Target, an FMN-binding protein from Thiodiazotropha: MKQKLKKIFGHKYPGLRIRYWTNDENTDQTAWILNEIGKVKPITFGVVVNNHQIASIAVLVFRESRGWEIKQTFFSDQFVGASLTERLRLNRHIDSISGATLSVIAMKKVARAALYLSRQVRLTSPAVSIKPNGDSSG

Starting design, a 73-residue minibinder: MTLDEYWDYEDALDEEIDRNPDVIAFVKKFREKKGKKPYIMDVGGVPAELSNDPEENRRISRRMRETLRRMAQ

This is the structural model for those sequences.
Amino acid sequence: MKQKLKKIFGHKYPGLRIRYWTNDENTDQTAWILNEIGKVKPITFGVVVNNHQIASIAVLVFRESRGWEIKQTFFSDQFVGASLTERLRLNRHIDSISGATLSVIAMKKVARAALYLSRQVRLTSPAVSIKPNGDSSG
Amino acid sequence: MTLDEYWDYEDALDEEIDRNPDVIAFVKKFREKKGKKPYIMDVGGVPAELSNDPEENRRISRRMRETLRRMAQ
Repeated sequence: MKQKLKKIFGHKYPGLRIRYWTNDENTDQTAWILNEIGKVKPITFGVVVNNHQIASIAVLVFRESRGWEIKQTFFSDQFVGASLTERLRLNRHIDSISGATLSVIAMKKVARAALYLSRQVRLTSPAVSIKPNGDSSG
Repeated sequence: MTLDEYWDYEDALDEEIDRNPDVIAFVKKFREKKGKKPYIMDVGGVPAELSNDPEENRRISRRMRETLRRMAQ
């Protein structure tokens, strides 16, 4: 997990804490609150993942004077239905926004992270056959 | 930035986020149905279920901090 998140974000996260929600009525659904630096300040995103695909991604808190265009529906709609390849890339092209490049990069990183993490949570879910995550003595 | 400085930064950020109306609305959408449980995880990947009790959540956060310190060899 740590190495894959470092690859997605392009830097270390020694204390990254991630809040998320699962849905017992729809085990394919997770929801995430994720932060990533745009230019100098963090951008806070809310992401919903259904069936290994982005169902929605929204900017919840934007703290800079430029790059806010990523909040607009025409941009965020590009992410809906996107999934993660084995190389941890989005399986579609996201058109950038002139003057908001760092914000676009941050949003793409967050989308990739949410998709990756949603797979990891399903593999370790307590309600499903979970492999022990410890040493097997023996 | 040190691990402790980063966590103090993250604590301050979470406090700001928790007061934000758009964050509250996003979270409320998922808390309205039974079975939408709040979780927190670190980069080590072991989730912990968040409580409605802030003191219990602080204990959870301290335990995650200690675990990450041990992993940072």

The site lay mostly on the target's β-strands. The binder's first strand paired with target I18, Y20 and T22 through backbone hydrogen bonds. Acidic residues on its first helix formed salt bridges with target R17, R19 and R63, while its second helix covered a largely hydrophobic patch that included target W21, A31, I33, V48 and L60.

Each step applied one or more replacements to the incumbent, the best design up to that point. All structures and outcomes here came from a prediction model rather than from measurement, and real binding may differ.

## Step 1: R31Y

R31Y, in the second helix, was predicted to be tolerated, with no clear gain, so the starting design remained the incumbent. Arginine and tyrosine both only grazed target W21, and the aromatic ring found no new partner.

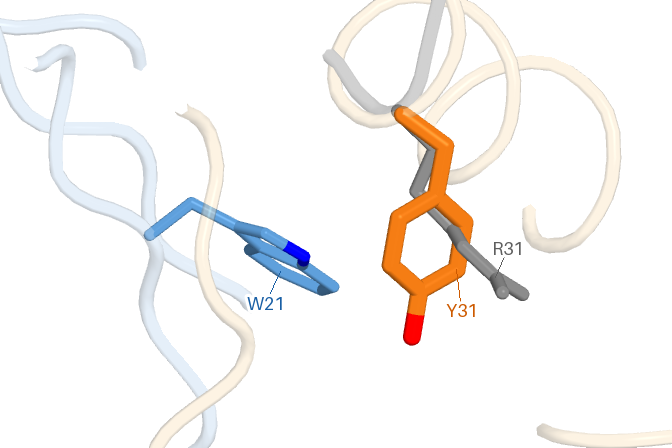
R31Y beside target W21, with the old side chain in gray, the new one in orange and the target in blue. Dashes in these pictures mark polar contacts in a single prediction; the text goes by what most predictions agree on, which may be fewer bonds.

## Step 2: P47F

Predicted affinity rose with P47F, in the second strand, and the replacement was kept. Proline had rested against target Y20. Phenylalanine reached both Y20 and P126, and its backbone formed hydrogen bonds with target V128 and I130. Proline lacks the amide hydrogen used in strand pairing, so its removal may have mattered as much as the new ring.

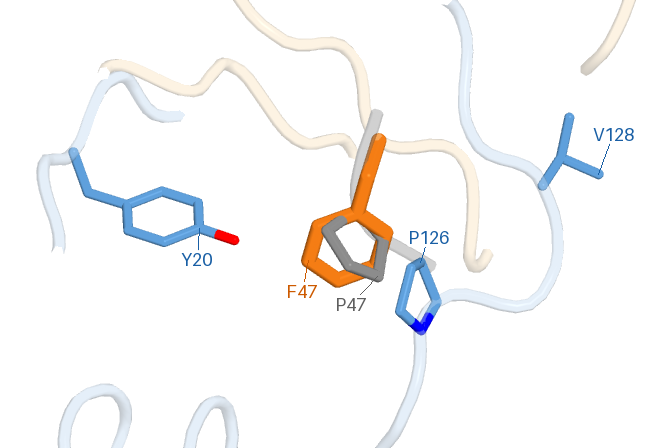
P47F with target Y20, P126 and V128.

## Step 3: Y6D

Y6D, in the first helix, gave a predicted loss and was discarded. Tyrosine had lain along target Y13, P14 and G15 and hydrogen-bonded to the backbone of G15 and R17. Aspartate touched only target L16, and was probably too short to cover this loop.

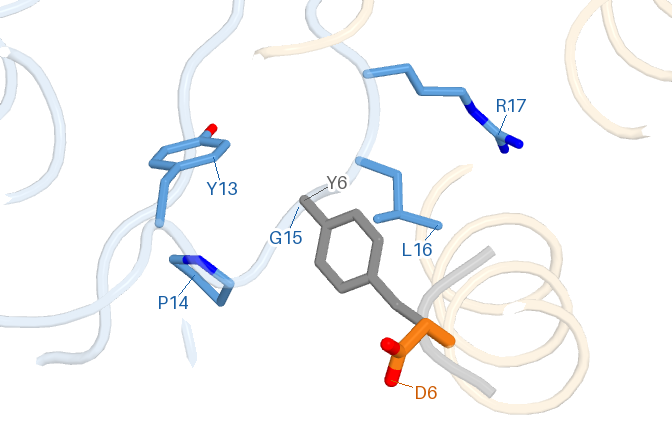
Y6D with target Y13, P14, G15, L16 and R17.

## Step 4: V27N

Computed binding went up with V27N, in the second helix, giving a new incumbent. Asparagine preserved valine's contact with target W21 and added a hydrogen bond to it, while binder R31 settled against the same residue. Tryptophan is mostly hydrophobic but has a ring NH, which may explain why a small polar neighbour suited it.

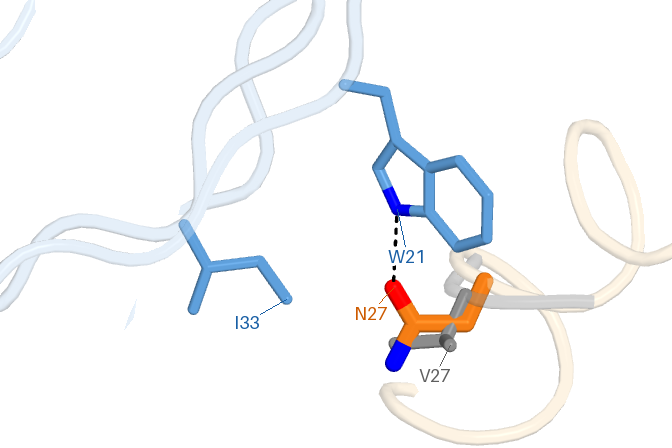
V27N with target W21 and I33.

## Step 5: F30R

F30R, a turn further along that helix, was predicted to be very damaging and was rejected. Arginine still met target W21 and A31, as phenylalanine had, but the binder shifted and its K37 lost a backbone hydrogen bond to target T22. A long, charged side chain may have been hard to accommodate on this patch.

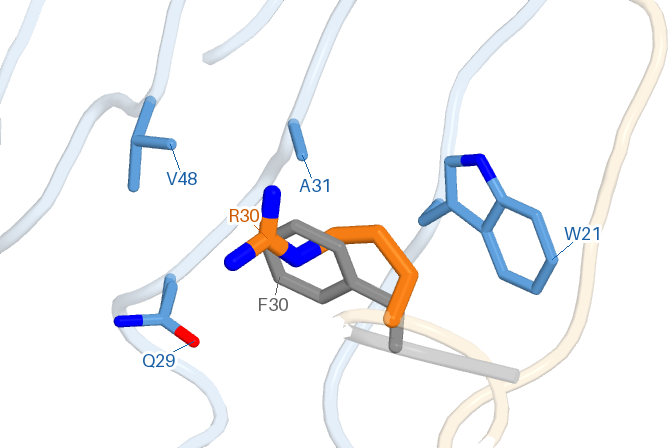
F30R with target W21, Q29, A31 and V48.

## Step 6: E56W

Predicted affinity fell sharply with E56W, in the third helix, and the incumbent stayed. Glutamate had hydrogen-bonded to the backbone of target N133, whereas tryptophan made no lasting contact. The loss of that polar link probably contributed, though contacts along the binder's first helix also changed.

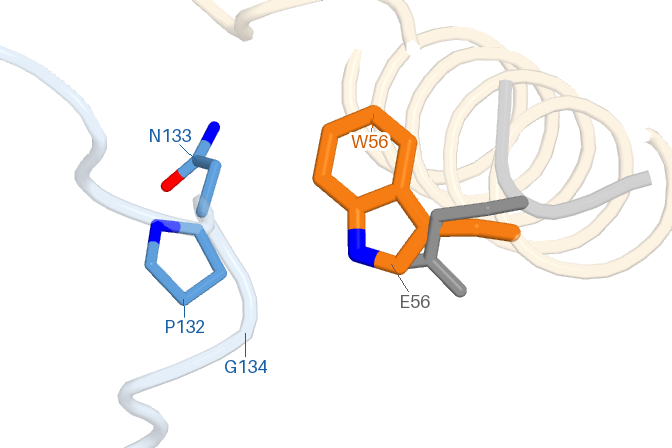
E56W with target P132, N133 and G134.

## Step 7: R63Y

R63Y, also in the binder's third helix, brought a large predicted loss and was dropped. Arginine had leaned on target I130 and N133, and tyrosine held neither, perhaps because a rigid ring could not follow the same path. Binder K37 also lost its salt bridge with target D24.

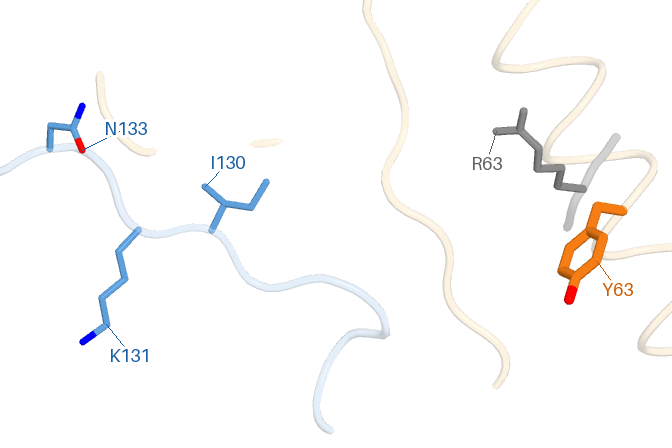
Binder R63Y with target I130, K131 and N133.

## Step 8: E49D

Predicted binding was much weaker with E49D, in the second strand, so glutamate stayed. It had only brushed target I130, and aspartate had no stable contact. Elsewhere, binder L3 and Y6 lost contacts with the target loop around P14. The small local difference did not explain so large an effect.

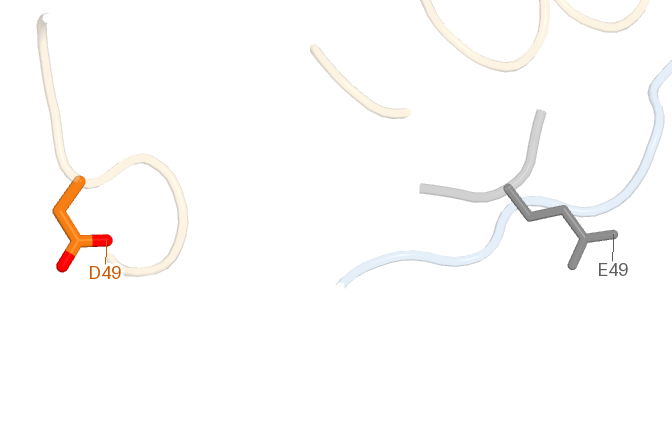
E49D, with the old binder laid onto the new pose and no target residue near enough to draw.

## Step 9: F30Q

F30Q was predicted to be advantageous and was carried forward. Glutamine touched target W21 and A31 just as phenylalanine had, so the contacts offered no clear reason. Taken with F30R, the result suggested that this position needed no aromatic ring and accepted a neutral polar group more readily than a longer, charged one.

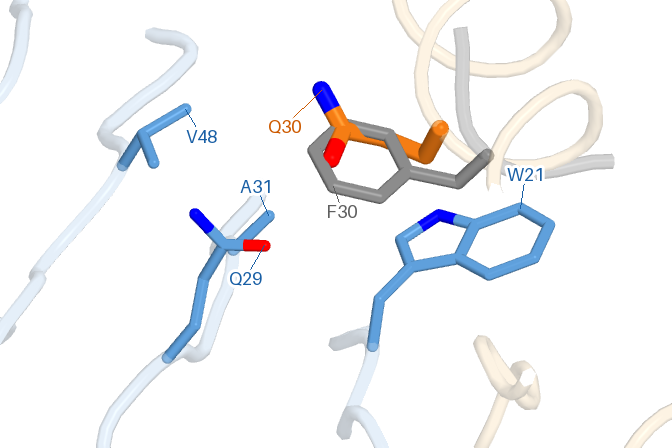
F30Q with target W21, Q29, A31 and V48.

## Step 10: V46A

Computed binding went down steeply with V46A, in the second strand, and it was rejected. Valine had sat against target I130, while alanine only skimmed target K2. The binder shifted, and its E10 lost a hydrogen bond to the backbone of target R17. Branched valine favors strands and probably helped hold this one in place.

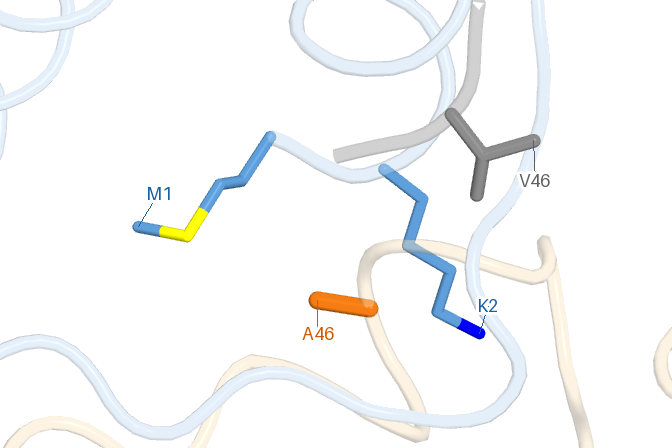
V46A with target M1 and K2, the old binder laid onto the new pose.

## Step 11: R31Y

Tried again on the updated incumbent, R31Y gave a predicted loss and was not kept. Either side chain lay against target W21, but with tyrosine, binder N27 lost its hydrogen bond to that residue. This bond had not existed in step 1, which may explain why the same replacement now carried a cost.

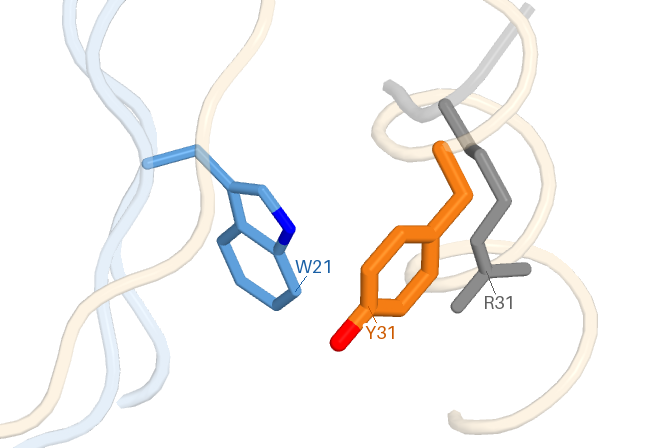
R31Y beside target W21.

## Step 12: K34I, P38E and A48L

Together, K34I, P38E and A48L made predicted binding far weaker, and all were discarded. In the loop after the second helix, I34 traded lysine's salt bridge with target E25 for broad contact around target W21 and Q29. In the strands, E38 hydrogen-bonded to target Y20 but gave up proline's contact with W21, and L48 kept little of alanine's contact with target I130. Binder N27 also lost its bond to W21. The new contacts apparently did not compensate, though no single replacement could be blamed.

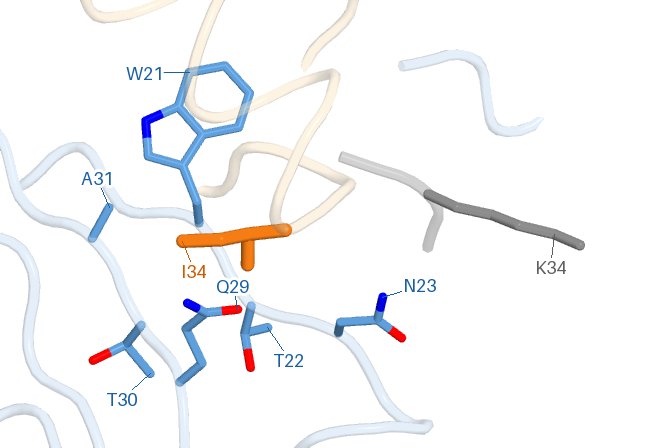
K34I with target W21, T22, N23, Q29, T30 and A31, the old binder laid onto the new pose.

## Step 13: R31L

R31L was predicted to be severely damaging, and arginine stayed. Leucine scarcely reached target W21, where arginine had rested. As in step 11, binder N27 lost its hydrogen bond and binder F26 left target A31, suggesting that R31 supported the fit of its neighbours.

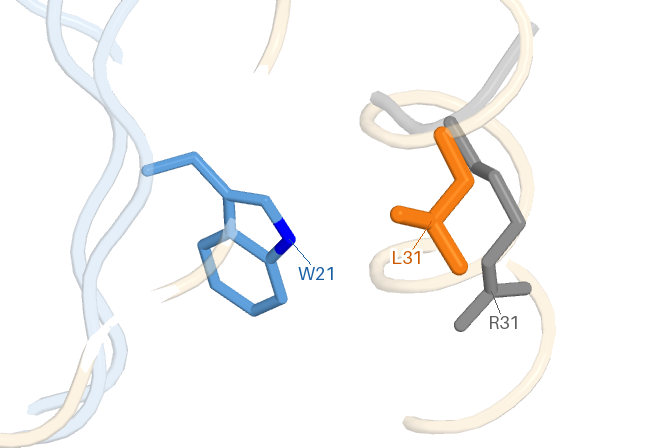
R31L beside target W21.

## Step 14: G45Y

A large predicted loss followed G45Y, in the second strand, and it was dropped. Glycine had lightly touched target A127 and V128, and tyrosine merely grazed target M1. The binder shifted, losing hydrogen bonds to the backbone of target R17 and D24. Glycine may have allowed a local shape that tyrosine could not adopt.

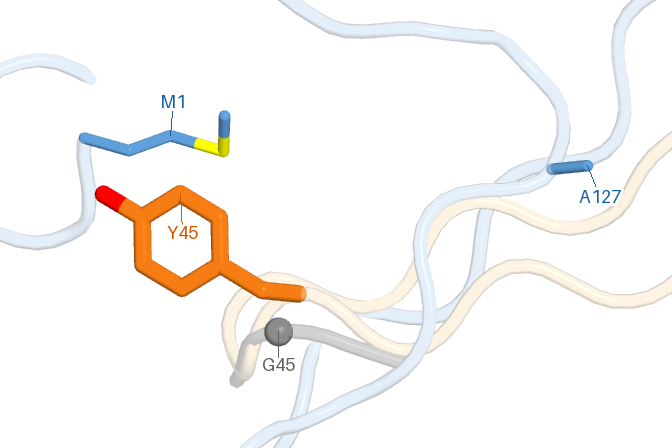
G45Y with target M1 and A127.

## Step 15: N20G

With N20G, between the first two helices, predicted affinity fell markedly, and the incumbent was retained. Asparagine had contacted target V61, while glycine had no consistent partner. The binder moved and lost contacts with target Y13 and P14, possibly because a looser link positioned its first helix less well.

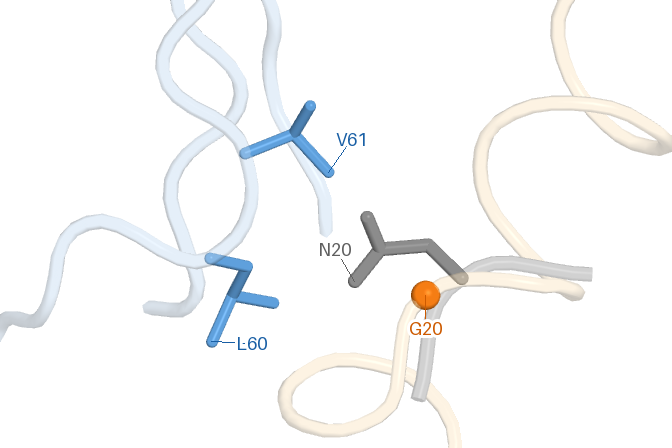
N20G with target L60 and V61.

## Step 16: K36L, D42S and F47R

K36L, D42S and F47R together produced a predicted gain and entered the incumbent. In the loop before the first strand, L36 gave up lysine's hydrogen bond to target Q29 but extended its packing to target T22. S42, like aspartate, only brushed target L16 and R17.

R47 kept the backbone pairing with target I130, lost that with V128, and added a hydrogen bond to target Y20 and a salt bridge with target D24. Binder W7 also gained hydrogen bonds to target G15 and R17. The new polar contacts were a plausible source of the gain, but no replacement was tested alone.

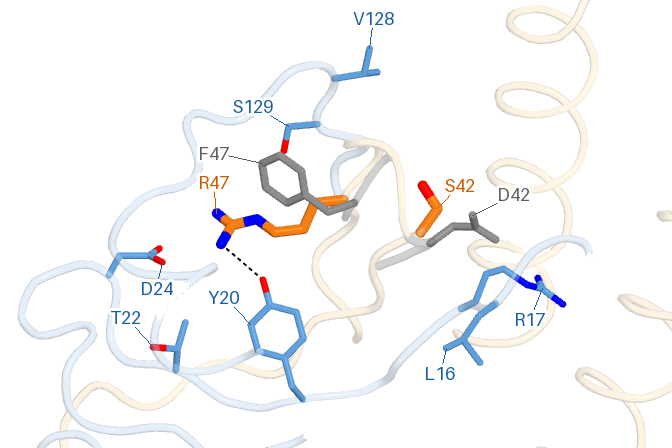
F47R and D42S with target L16, R17, Y20, T22, D24, V128 and S129.

## Step 17: D22E

Computed binding was essentially unchanged by D22E, in the second helix, and aspartate stayed. Both side chains rested on target L60 and carried the same charge, so the extra length seemed to add little.

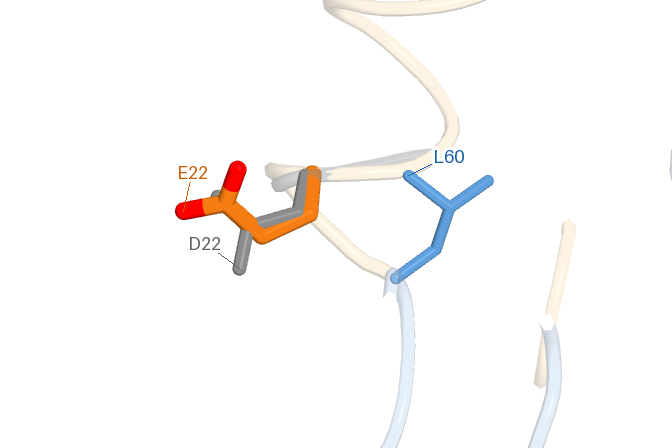
D22E beside target L60.

## Step 18: L36S

L36S was predicted to be tolerated but did not displace the incumbent. Serine kept contact with target W21 and lost T22, N23 and Q29, while binder K33 gained a hydrogen bond to Q29, perhaps compensating. Binder R47 also lost its bonds to target Y20 and D24, a reason not to credit those alone for step 16.

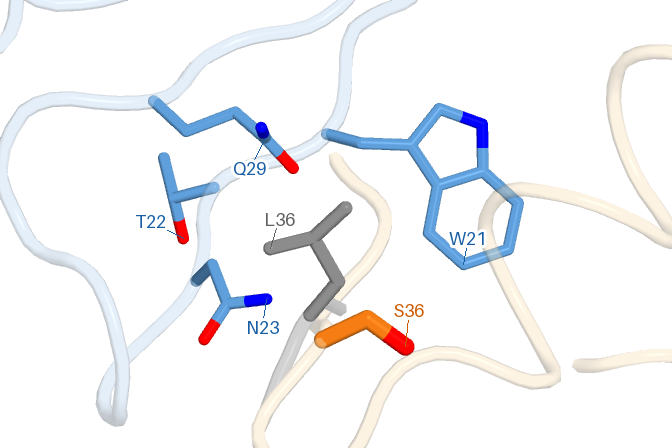
L36S with target W21, T22, N23 and Q29.

## The final design and what the predictions favored

The best design was the incumbent from step 16: MTLDEYWDYEDALDEEIDRNPDVIAFNKKQREKKGLKPYIMSVGGVRAELSNDPEENRRISRRMRETLRRMAQ

It differed from the start by V27N, F30Q, K36L, D42S and P47R. Its predicted binding was far stronger, and its interface was modelled with confidence.

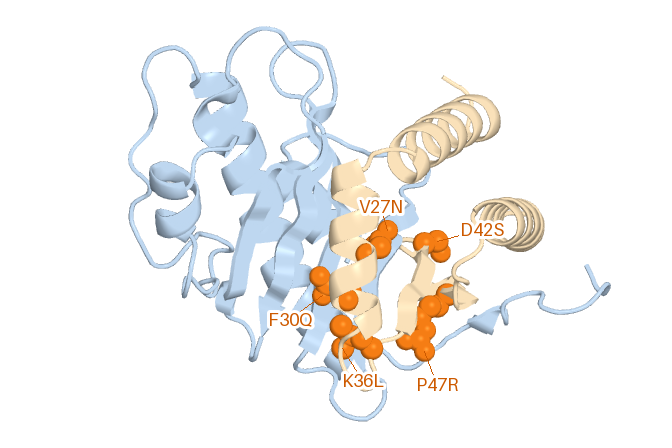
The final complex, with the target in pale blue, the binder in pale orange and the side chains that differ from the start as orange spheres.

The predictions favored a binder that paired its strands with two target segments, I18 to T22 and the stretch around I130. In the first strand, aromatic Y39 and hydrophobic I40 and M41 added packing. The second did best with glycine at 45, valine at 46, glutamate at 49 and a residue at 47 able to donate a backbone hydrogen bond.

On the first helix, Y6 covered the target loop around P14, where aspartate was disfavored. Acidic E10, D11, D14 and D18 matched target R17 and R19, and F26 on the second helix filled the hydrophobic patch, although these five were never replaced. Around target W21, the preferred set was the neutral amides N27 and Q30 together with R31. Binder positions 22 and 36 allowed some variation.

The predictions argued against arginine at binder position 30, tyrosine or leucine at 31 once N27 was present, and the aromatic replacements tried at 45, 56 and 63. They also disfavored shortening N20, V46 or E49, however modest their contacts appeared.